The target is the toxin HigB-1 from Bacteroidota.

Target sequence: MTLVTRKDMISSFGSKATEQIWNGIRVKKIPIEVQNVGRRKLRMLNNSQDISDLRIPPSNRLEKLSGKLSDYYSIRINKQWRIMFLWDKGNASEVEIIDYH

Starting nanobody, numbered sequentially along the chain: EVQLVESGGGLVQPGGSLRLSCAASGRTFRLYTMAWYRQAPGKGRELVAGIHRGVFTNYADSVKGRFTISRDNAKNTLYLQMNSLRPEDTAVYYCAASPSGPGTTDFEDLEDFDYWGQGTLVTVSS

The predicted pose of the binder on its target:
């Protein structure tokens, strides 16, 4: 029998709040719906092999950001909240759920 | 534990400029949410400007276009450049920090900020 160990694609979090949400801990200052949807999308990110995997579903609205954030990508949680992250060859780092209005 | 020390306050004529500094301790300064608040005599504390990750900023309407918030991660220092100062800008200015990240990017909830400085007085008077 061969054990298959899933590699975690998320290597670091950009906020303690995001790490708490990832671990199933409720964060008081973020709407609970944002936390629930965000956790599902964090799991999607953690399971992605290539950045293009995140184009599905289209509601992710995968975007490479510009300006001072030009090294970052984002996917949407809703109209106001996003997950922002760095991506390098299958690793997502500084992953943060953020109010991006 | 985060310690914040403000400096740069003083007496200035209307139309003048000041630059406030806030020296911060802590290992992960670049990840902090930080803000400047002010409190005029007889009034509550109000947001002046906030910053997260060096790029997400918000300003009170009364200071937009005149004040600029910035930070220098190498020096663990937050700045507020105040130009075109008016008498109504007279207040004690406070530096605030939240190492746990933002609940929002408007920076207007005092309860989001775990650490506060002692304040620096700015007086704008002829």
């Amino acid at each position: 029998m061969t054990l298959v160990t899933r590699k975690d694609m998320i290597s670091s979090f950009g906020s303690k709040a995001t790490e708490q949400i990832w671990n199933g801990i409720r964060v008081k200052k973020i709407p609970i719906e944002v936390q629930n949807v965000g956790r599902r999308k964090l799991r999607m990110l953690n399971n992605s092999q290539d950045i293009s995997d995140l184009r599905i579903p289209p509601s992710n609205r995968l975007e490479k950001l510009s300006g001072k954030l030009s090294d970052y990508y984002s996917i949407r949680i809703n109209k106001q909240w996003r997950i922002m992250f760095l991506w390098d060859k299958g690793n997502a780092s500084e992953v943060e759920i953020i109010d991006y209005h | 534990e985060v310690q914040l020390v403000e400096s740069g306050g003083g007496l200035v004529q209307p139309g003048g400029s000041l630059r406030l500094s806030c020296a911060a301790s802590g290992r992960t300064f670049r990840l902090y949410t930080m803000a400047w608040y002010r409190q005029a005599p007889g009034k509550g504390r109000e947001l002046v400007a906030g910053i997260h990750r060096g790029v997400f900023t918000n300003y009170a309407d009364s200071v937009k276009g005149r004040f600029t918030i910035s930070r220098d991660n190498a020096k663990n220092t937050l700045y507020l450049q105040m130009n075109s100062l008016r008498p109504e800008d007279t207040a004690v200015y406070y530096c605030a920090a939240s190492p746990s990240g933002p609940g929002t990017t408007d920076f207007e909830d005092l309860e989001d900020f775990d650490y506060w400085g002692q304040g620096t007085l700015v007086t704008v008077s002829s």

All structures and binding effects here are computed estimates, untested at the bench.

What happens to binding if the nanobody takes the mutation T105A? Predicted binding stays about where it was. The starting design has no reliable placement on the target, so there are no old contacts to compare, and the new alanine in the CDR3 loop only grazes the target's D99. The start remains the working design, the one on which the next step builds.

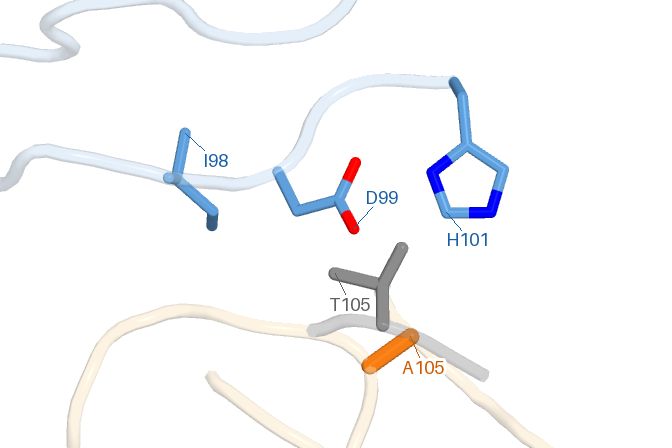
T105A beside target residues I98, D99 and H101, with the old side chain in gray, the new one in orange and the target's residues in blue. Only one of the repeated predictions is pictured each time, with dashes for its possible hydrogen bonds; a bond that most other predictions lack is treated as absent in the text.

Is a variant with H52K in CDR2 and G103W in CDR3 expected to keep, gain or lose binding? It is expected to lose binding. The pair adds a positive charge and puts a bulky ring where there was no side chain. Neither version settles convincingly on the target, so contacts cannot explain the loss, and both mutations are dropped.

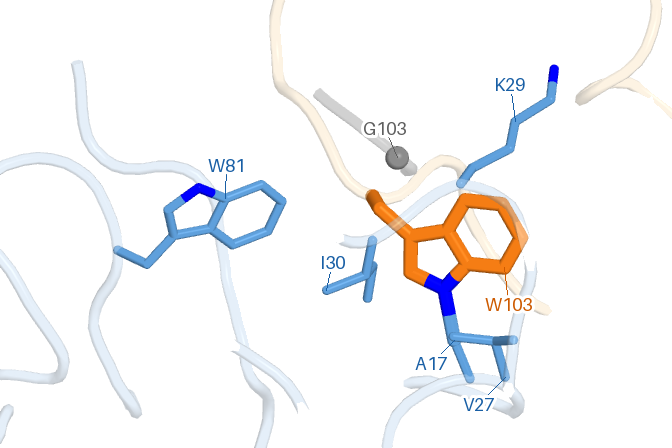
G103W with target residues A17, V27, K29, I30 and W81.

Following F56Y, how does the binder compare with the working design? It is predicted to bind worse. The mutation adds just a hydroxyl to an aromatic ring in CDR2. Burying such a polar group can be costly, but with no trustworthy pose before or after, that is only a guess. F56 stays.

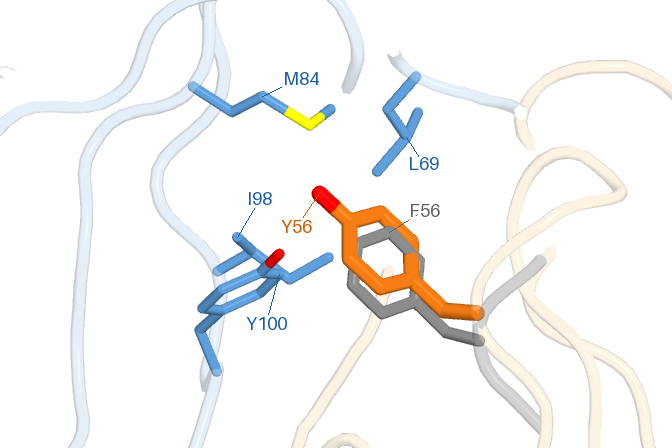
F56Y among target residues L69, M84, I98 and Y100.

Does the binder attach better after H52R and D112Q? No, it is predicted to attach less well. Arginine in CDR2 and the removal of an acid from CDR3 both make the binder more positive. Its placement remains uncertain, and this step cannot separate the two effects, so the working design is unchanged.

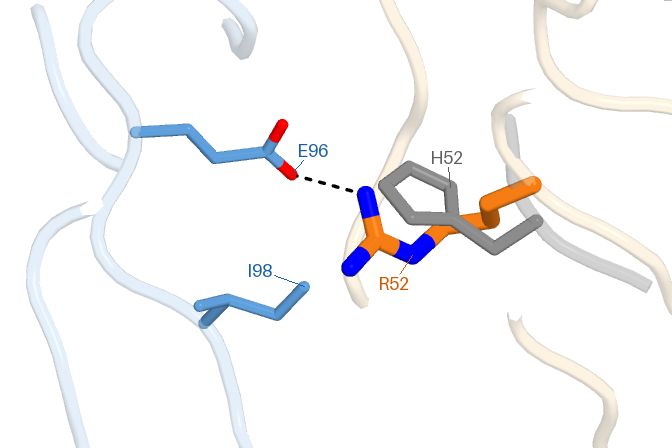
H52R next to the target's E96 and I98.

Suppose L31F and G103A go in together: what happens to binding? Predicted binding increases, and the binder now takes a well-defined position on the target. In CDR1, F31 rests against the target's L86 and E94, while in CDR3, A103 lightly brushes the target's A17, V27 and I30.

The ring may supply a broader packing surface, and alanine may steady a loop that glycine left flexible. Either could account for the gain, and both go forward into the working design.

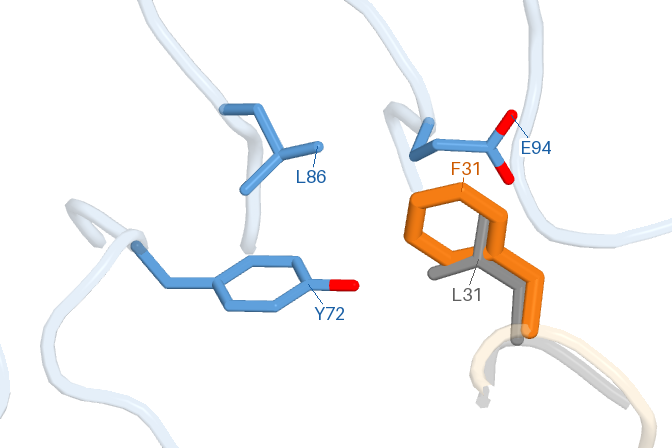
L31F with target residues Y72, L86 and E94, the old binder overlaid on the new pose.

Should we expect H52Q to keep, gain or lose binding? The prediction is a large loss. In the working design, H52 lies against the target's E96 and hydrogen bonds to it; with glutamine, the binder no longer has a dependable pose. Glutamine can form hydrogen bonds too, which suggests that the shape of the histidine ring matters along with its polarity. H52 is kept.

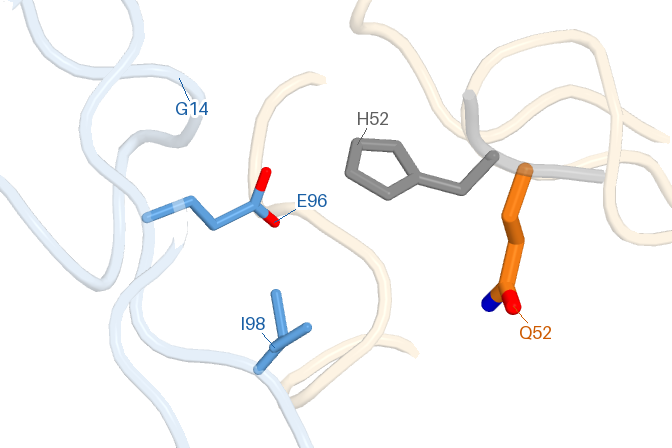
H52Q near target residues G14, E96 and I98.

How does a G101P variant measure up to the working design? Its computed binding is far worse. The binder's G101, in CDR3, skims the target's G14 and K16, and proline leaves the complex without a clear arrangement. Proline restricts the backbone and removes its amide hydrogen, either of which could spoil a close approach to the target. The glycine stays.

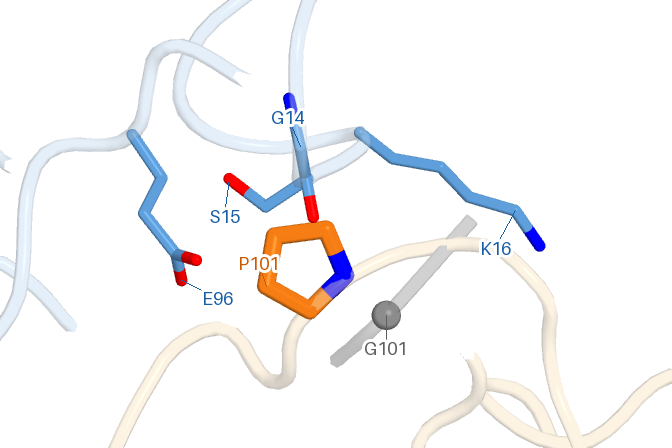
G101P overlaid on the earlier design's pose, with target residues G14, S15, K16 and E96.

Does H52N make the binder attach better than before? No, it is predicted to attach far less well. Histidine's hydrogen bond and packing with the target's E96 give way to an uncertain pose. Asparagine is shorter than glutamine, and apparently neither amide can stand in for the ring. The mutation is set aside.

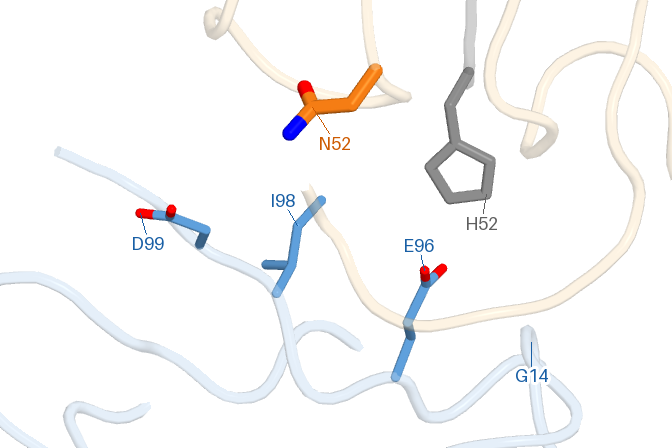
H52N with target residues G14, E96, I98 and D99.

What does S100R do to binding? Modeled binding goes up. The old serine in CDR3 sits against the target's K16, and the two share a backbone hydrogen bond. Arginine gives up that bond, but lies along the target's S15 and K16 and forms a salt bridge with its E19.

A long, positive side chain seems well suited here, since its stem can pack while its tip reaches an acid on the target's helix. R100 joins the working design.

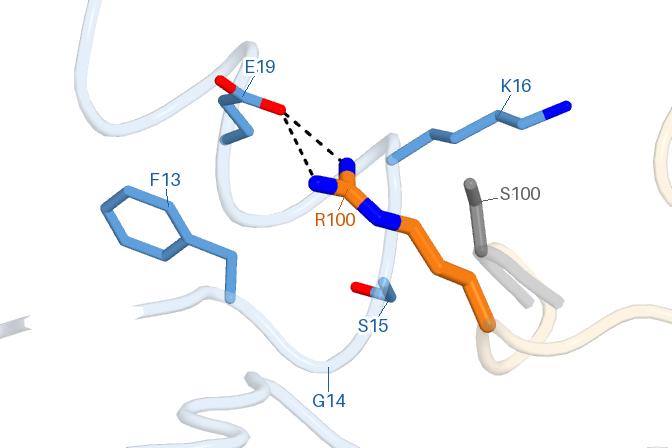
S100R alongside target residues G14, S15, K16 and E19.

With A103H and E111Q, both in CDR3, is binding likely to hold, rise or fall? It is predicted to fall. Histidine presses against the target's K16 and A17, where alanine made only light contacts, and binder position 111 has no lasting contact in either form.

Elsewhere, the binder's R53 gains packing with the target's M84, while its D109 loses a salt bridge to the target's K29. The larger residue may shift the loop, though the lost charge at 111 could also matter. Neither mutation is kept.

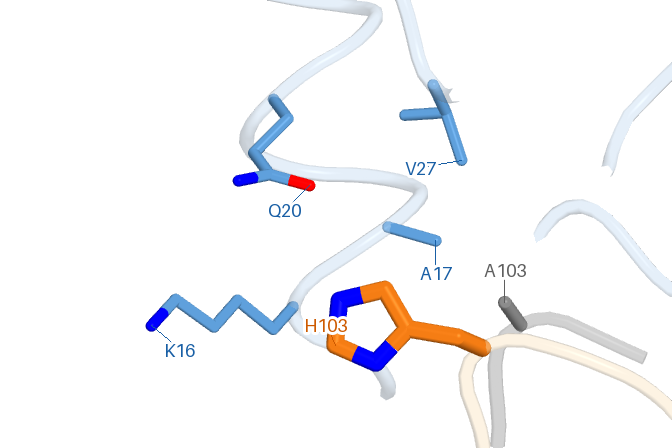
A103H with target residues K16, A17, Q20 and V27.

After T105N, how does the binder compare with the working design? It is expected to bind comparably. Threonine leans on the target's I98, whereas asparagine hydrogen bonds to the backbone of the target's D99. This looks like an even trade of packing for a polar contact, and T105 stays.

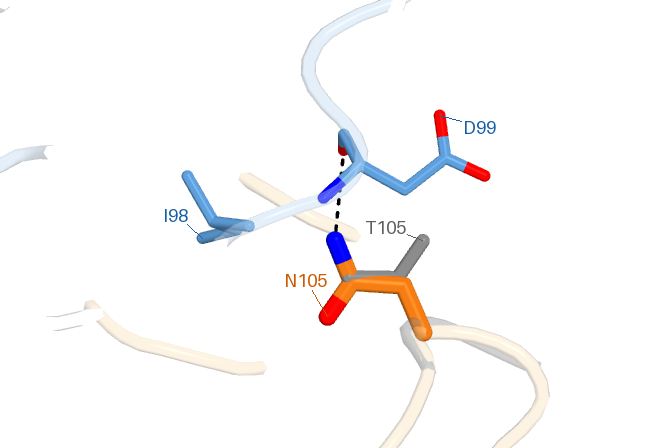
T105N beside the target's I98 and D99.

Is attachment any better with Y32K? Yes, the binder is predicted to attach better. The CDR1 tyrosine has no consistent contact with the target, but lysine forms a salt bridge with the target's E94, plausibly putting an idle position to use against an acidic patch.

Other contacts shift too. The binder's R53 now meets the target's M84, its R100 hydrogen bonds to the target's S15 backbone, and its D109 loses the salt bridge to the target's K29. K32 is carried forward.

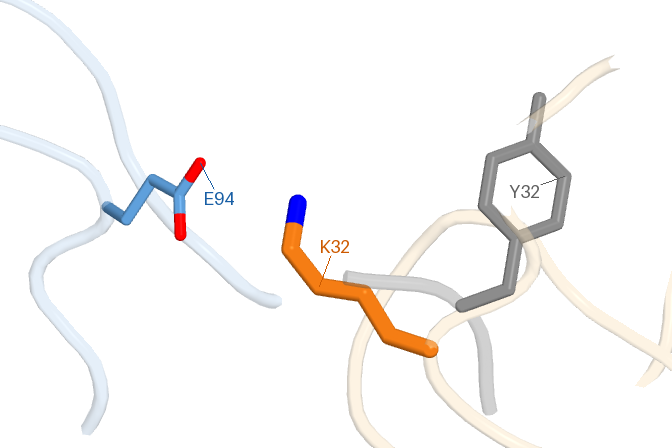
Y32K and the target's E94.

If T105H is introduced, what happens to binding? Predicted binding drops sharply. In the current working design, T105 both contacts the target's I98 and hydrogen bonds to its D99 backbone, and histidine does the same. The binder even gains a hydrogen bond from R53 to the target's E94 backbone and a salt bridge from D109 to the target's K29. The contacts do not explain this loss, and threonine is retained.

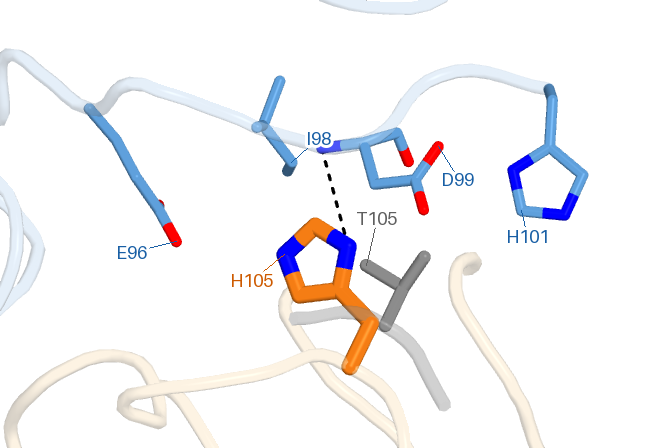
T105H with target residues E96, I98, D99 and H101.

Would F56V combined with A103S keep, gain or lose binding? It is expected to lose a great deal. The binder's F56 nestles among the target's L69, M84, I98 and Y100, while its A103 grazes the target's A17, V27, I30 and W81. The variant has no reliable pose.

Valine may be too small to cover the first hydrophobic patch, and serine too polar for the second, but their effects cannot be told apart. Both are discarded.

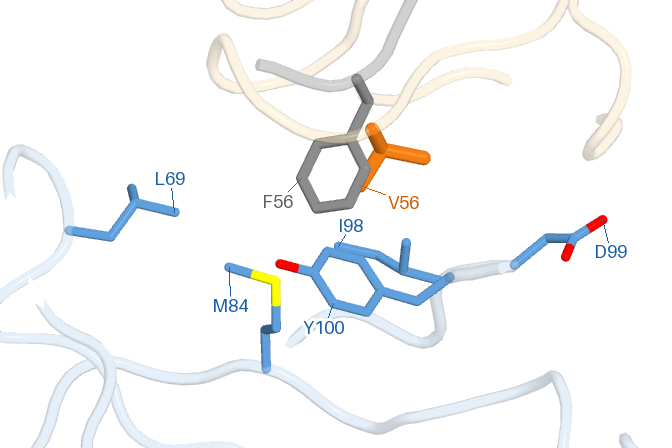
F56V among target residues L69, M84, I98 and Y100.

Where does R53A leave the binder relative to the working design? Its predicted binding is about the same. That is surprising, because this CDR2 arginine lies against the target's L69, Y72 and M84, hydrogen bonds to Y72, and forms salt bridges with the target's E94 and E96. Alanine keeps only a faint touch on L69.

Compensation is one possible reason: the binder's K32 picks up a salt bridge to the target's E96, and its D109 regains one to the target's K29. A residue with many contacts can still be replaceable. With no gain, though, R53 stays.

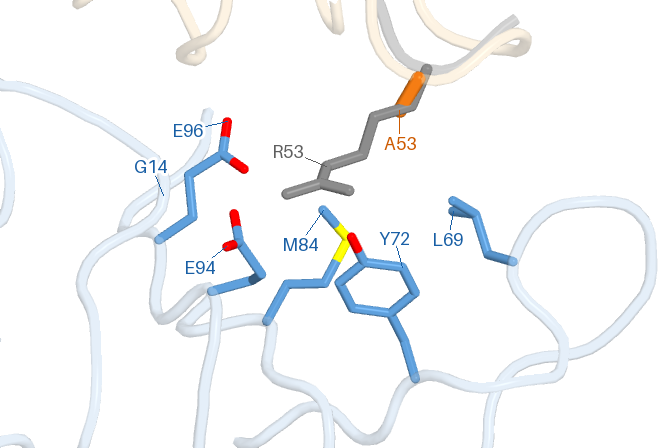
R53A with target residues L69, Y72, M84, E94 and E96.

Does the binder attach better with H52N and F56V together? No, modeled attachment is far weaker. The pair removes both the histidine that bonds to the target's E96 and the ring that covers the neighboring hydrophobic patch, and no clear pose remains. H52N is already very damaging alone, so this step says little about valine itself. The working design keeps both original residues.

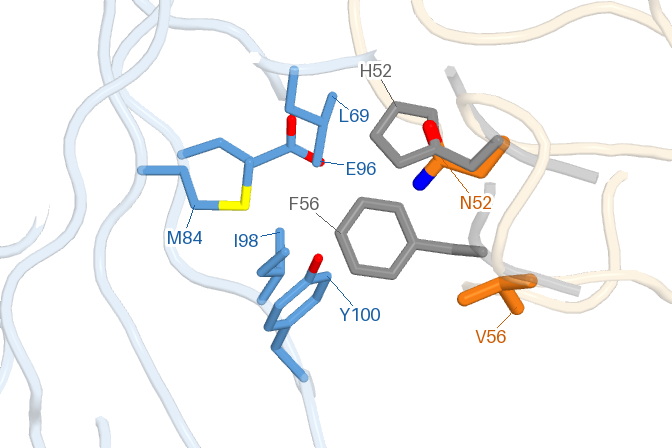
F56V and H52N with target residues L69, M84, E96, I98 and Y100.

What becomes of binding with G54W? It is predicted to decrease steeply. Glycine and tryptophan at this CDR2 position each make only glancing contact with the target's K68, so the contacts offer no explanation. The loop may need a backbone shape that glycine adopts more easily. G54 remains.

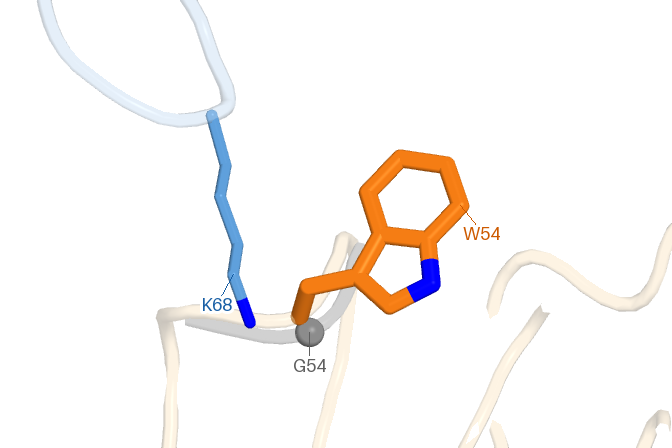
G54W next to the target's K68.

Is a variant carrying H52K and A103R likely to keep, gain or lose binding? A large loss is predicted. The binder's H52 normally bonds to the target's E96, and its A103 sits lightly on a mostly nonpolar surface; the variant cannot be placed with confidence. Lysine may lack the geometry of histidine despite its attractive charge, and arginine may crowd the site, but neither is tested alone. Both are left out.

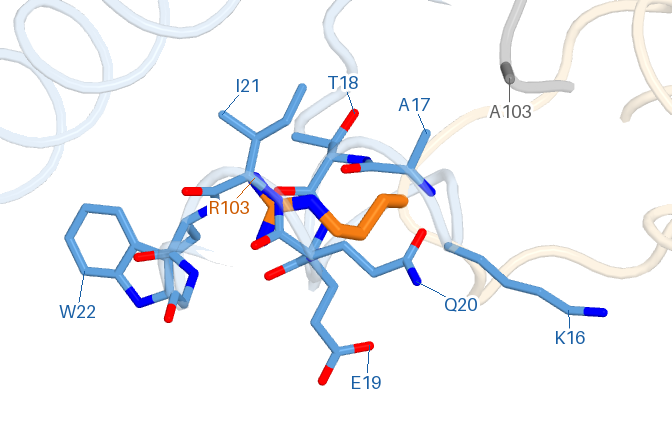
A103R overlaid on the earlier design's pose, with target residues K16 through N23.

The best design in the series carries L31F, Y32K, S100R and G103A. It is predicted to bind far better than the start, with a confidently modeled interface.

Final sequence: EVQLVESGGGLVQPGGSLRLSCAASGRTFRFKTMAWYRQAPGKGRELVAGIHRGVFTNYADSVKGRFTISRDNAKNTLYLQMNSLRPEDTAVYYCAASPRGPATTDFEDLEDFDYWGQGTLVTVSS

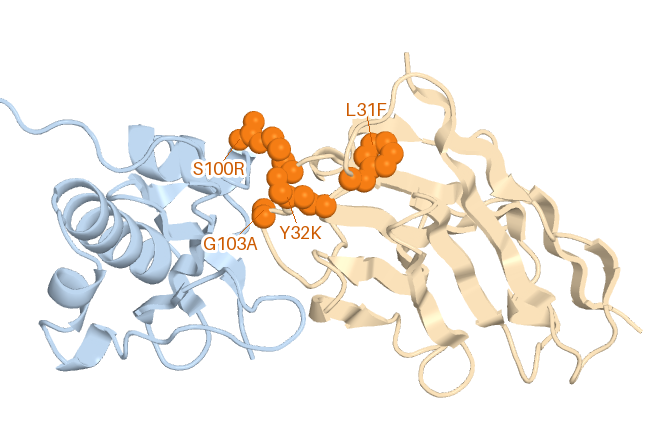
The whole final complex, with the target in pale blue, the binder in pale orange and the side chains that differ from the start as orange spheres.

So what does HigB-1 want from a binder? The predictions favor a CDR2 with histidine at 52 to bond with the target's E96, and phenylalanine at 56 to cover the target's L69, M84, I98 and Y100, with the binder's V55 packing nearby. Around that core, they favor complementary charges: lysine at 32 for the target's E94 and arginine at 100 for its E19. The binder's D114 also pairs with the target's K16, though no step tests it.

In CDR3, the models favor glycine at 101, whose backbone bonds to the target's G14, and a modestly sized residue such as threonine or asparagine at 105. Alanine at binder position 103 and phenylalanine at 31 are favored as a pair, while position 53 tolerates losing its arginine. The predictions argue against replacing the binder's H52, adding a hydroxyl at 56, putting proline at 101, or introducing bulky rings at 54 and 105. Residues larger than alanine at 103 also look risky, although they appear only alongside other mutations.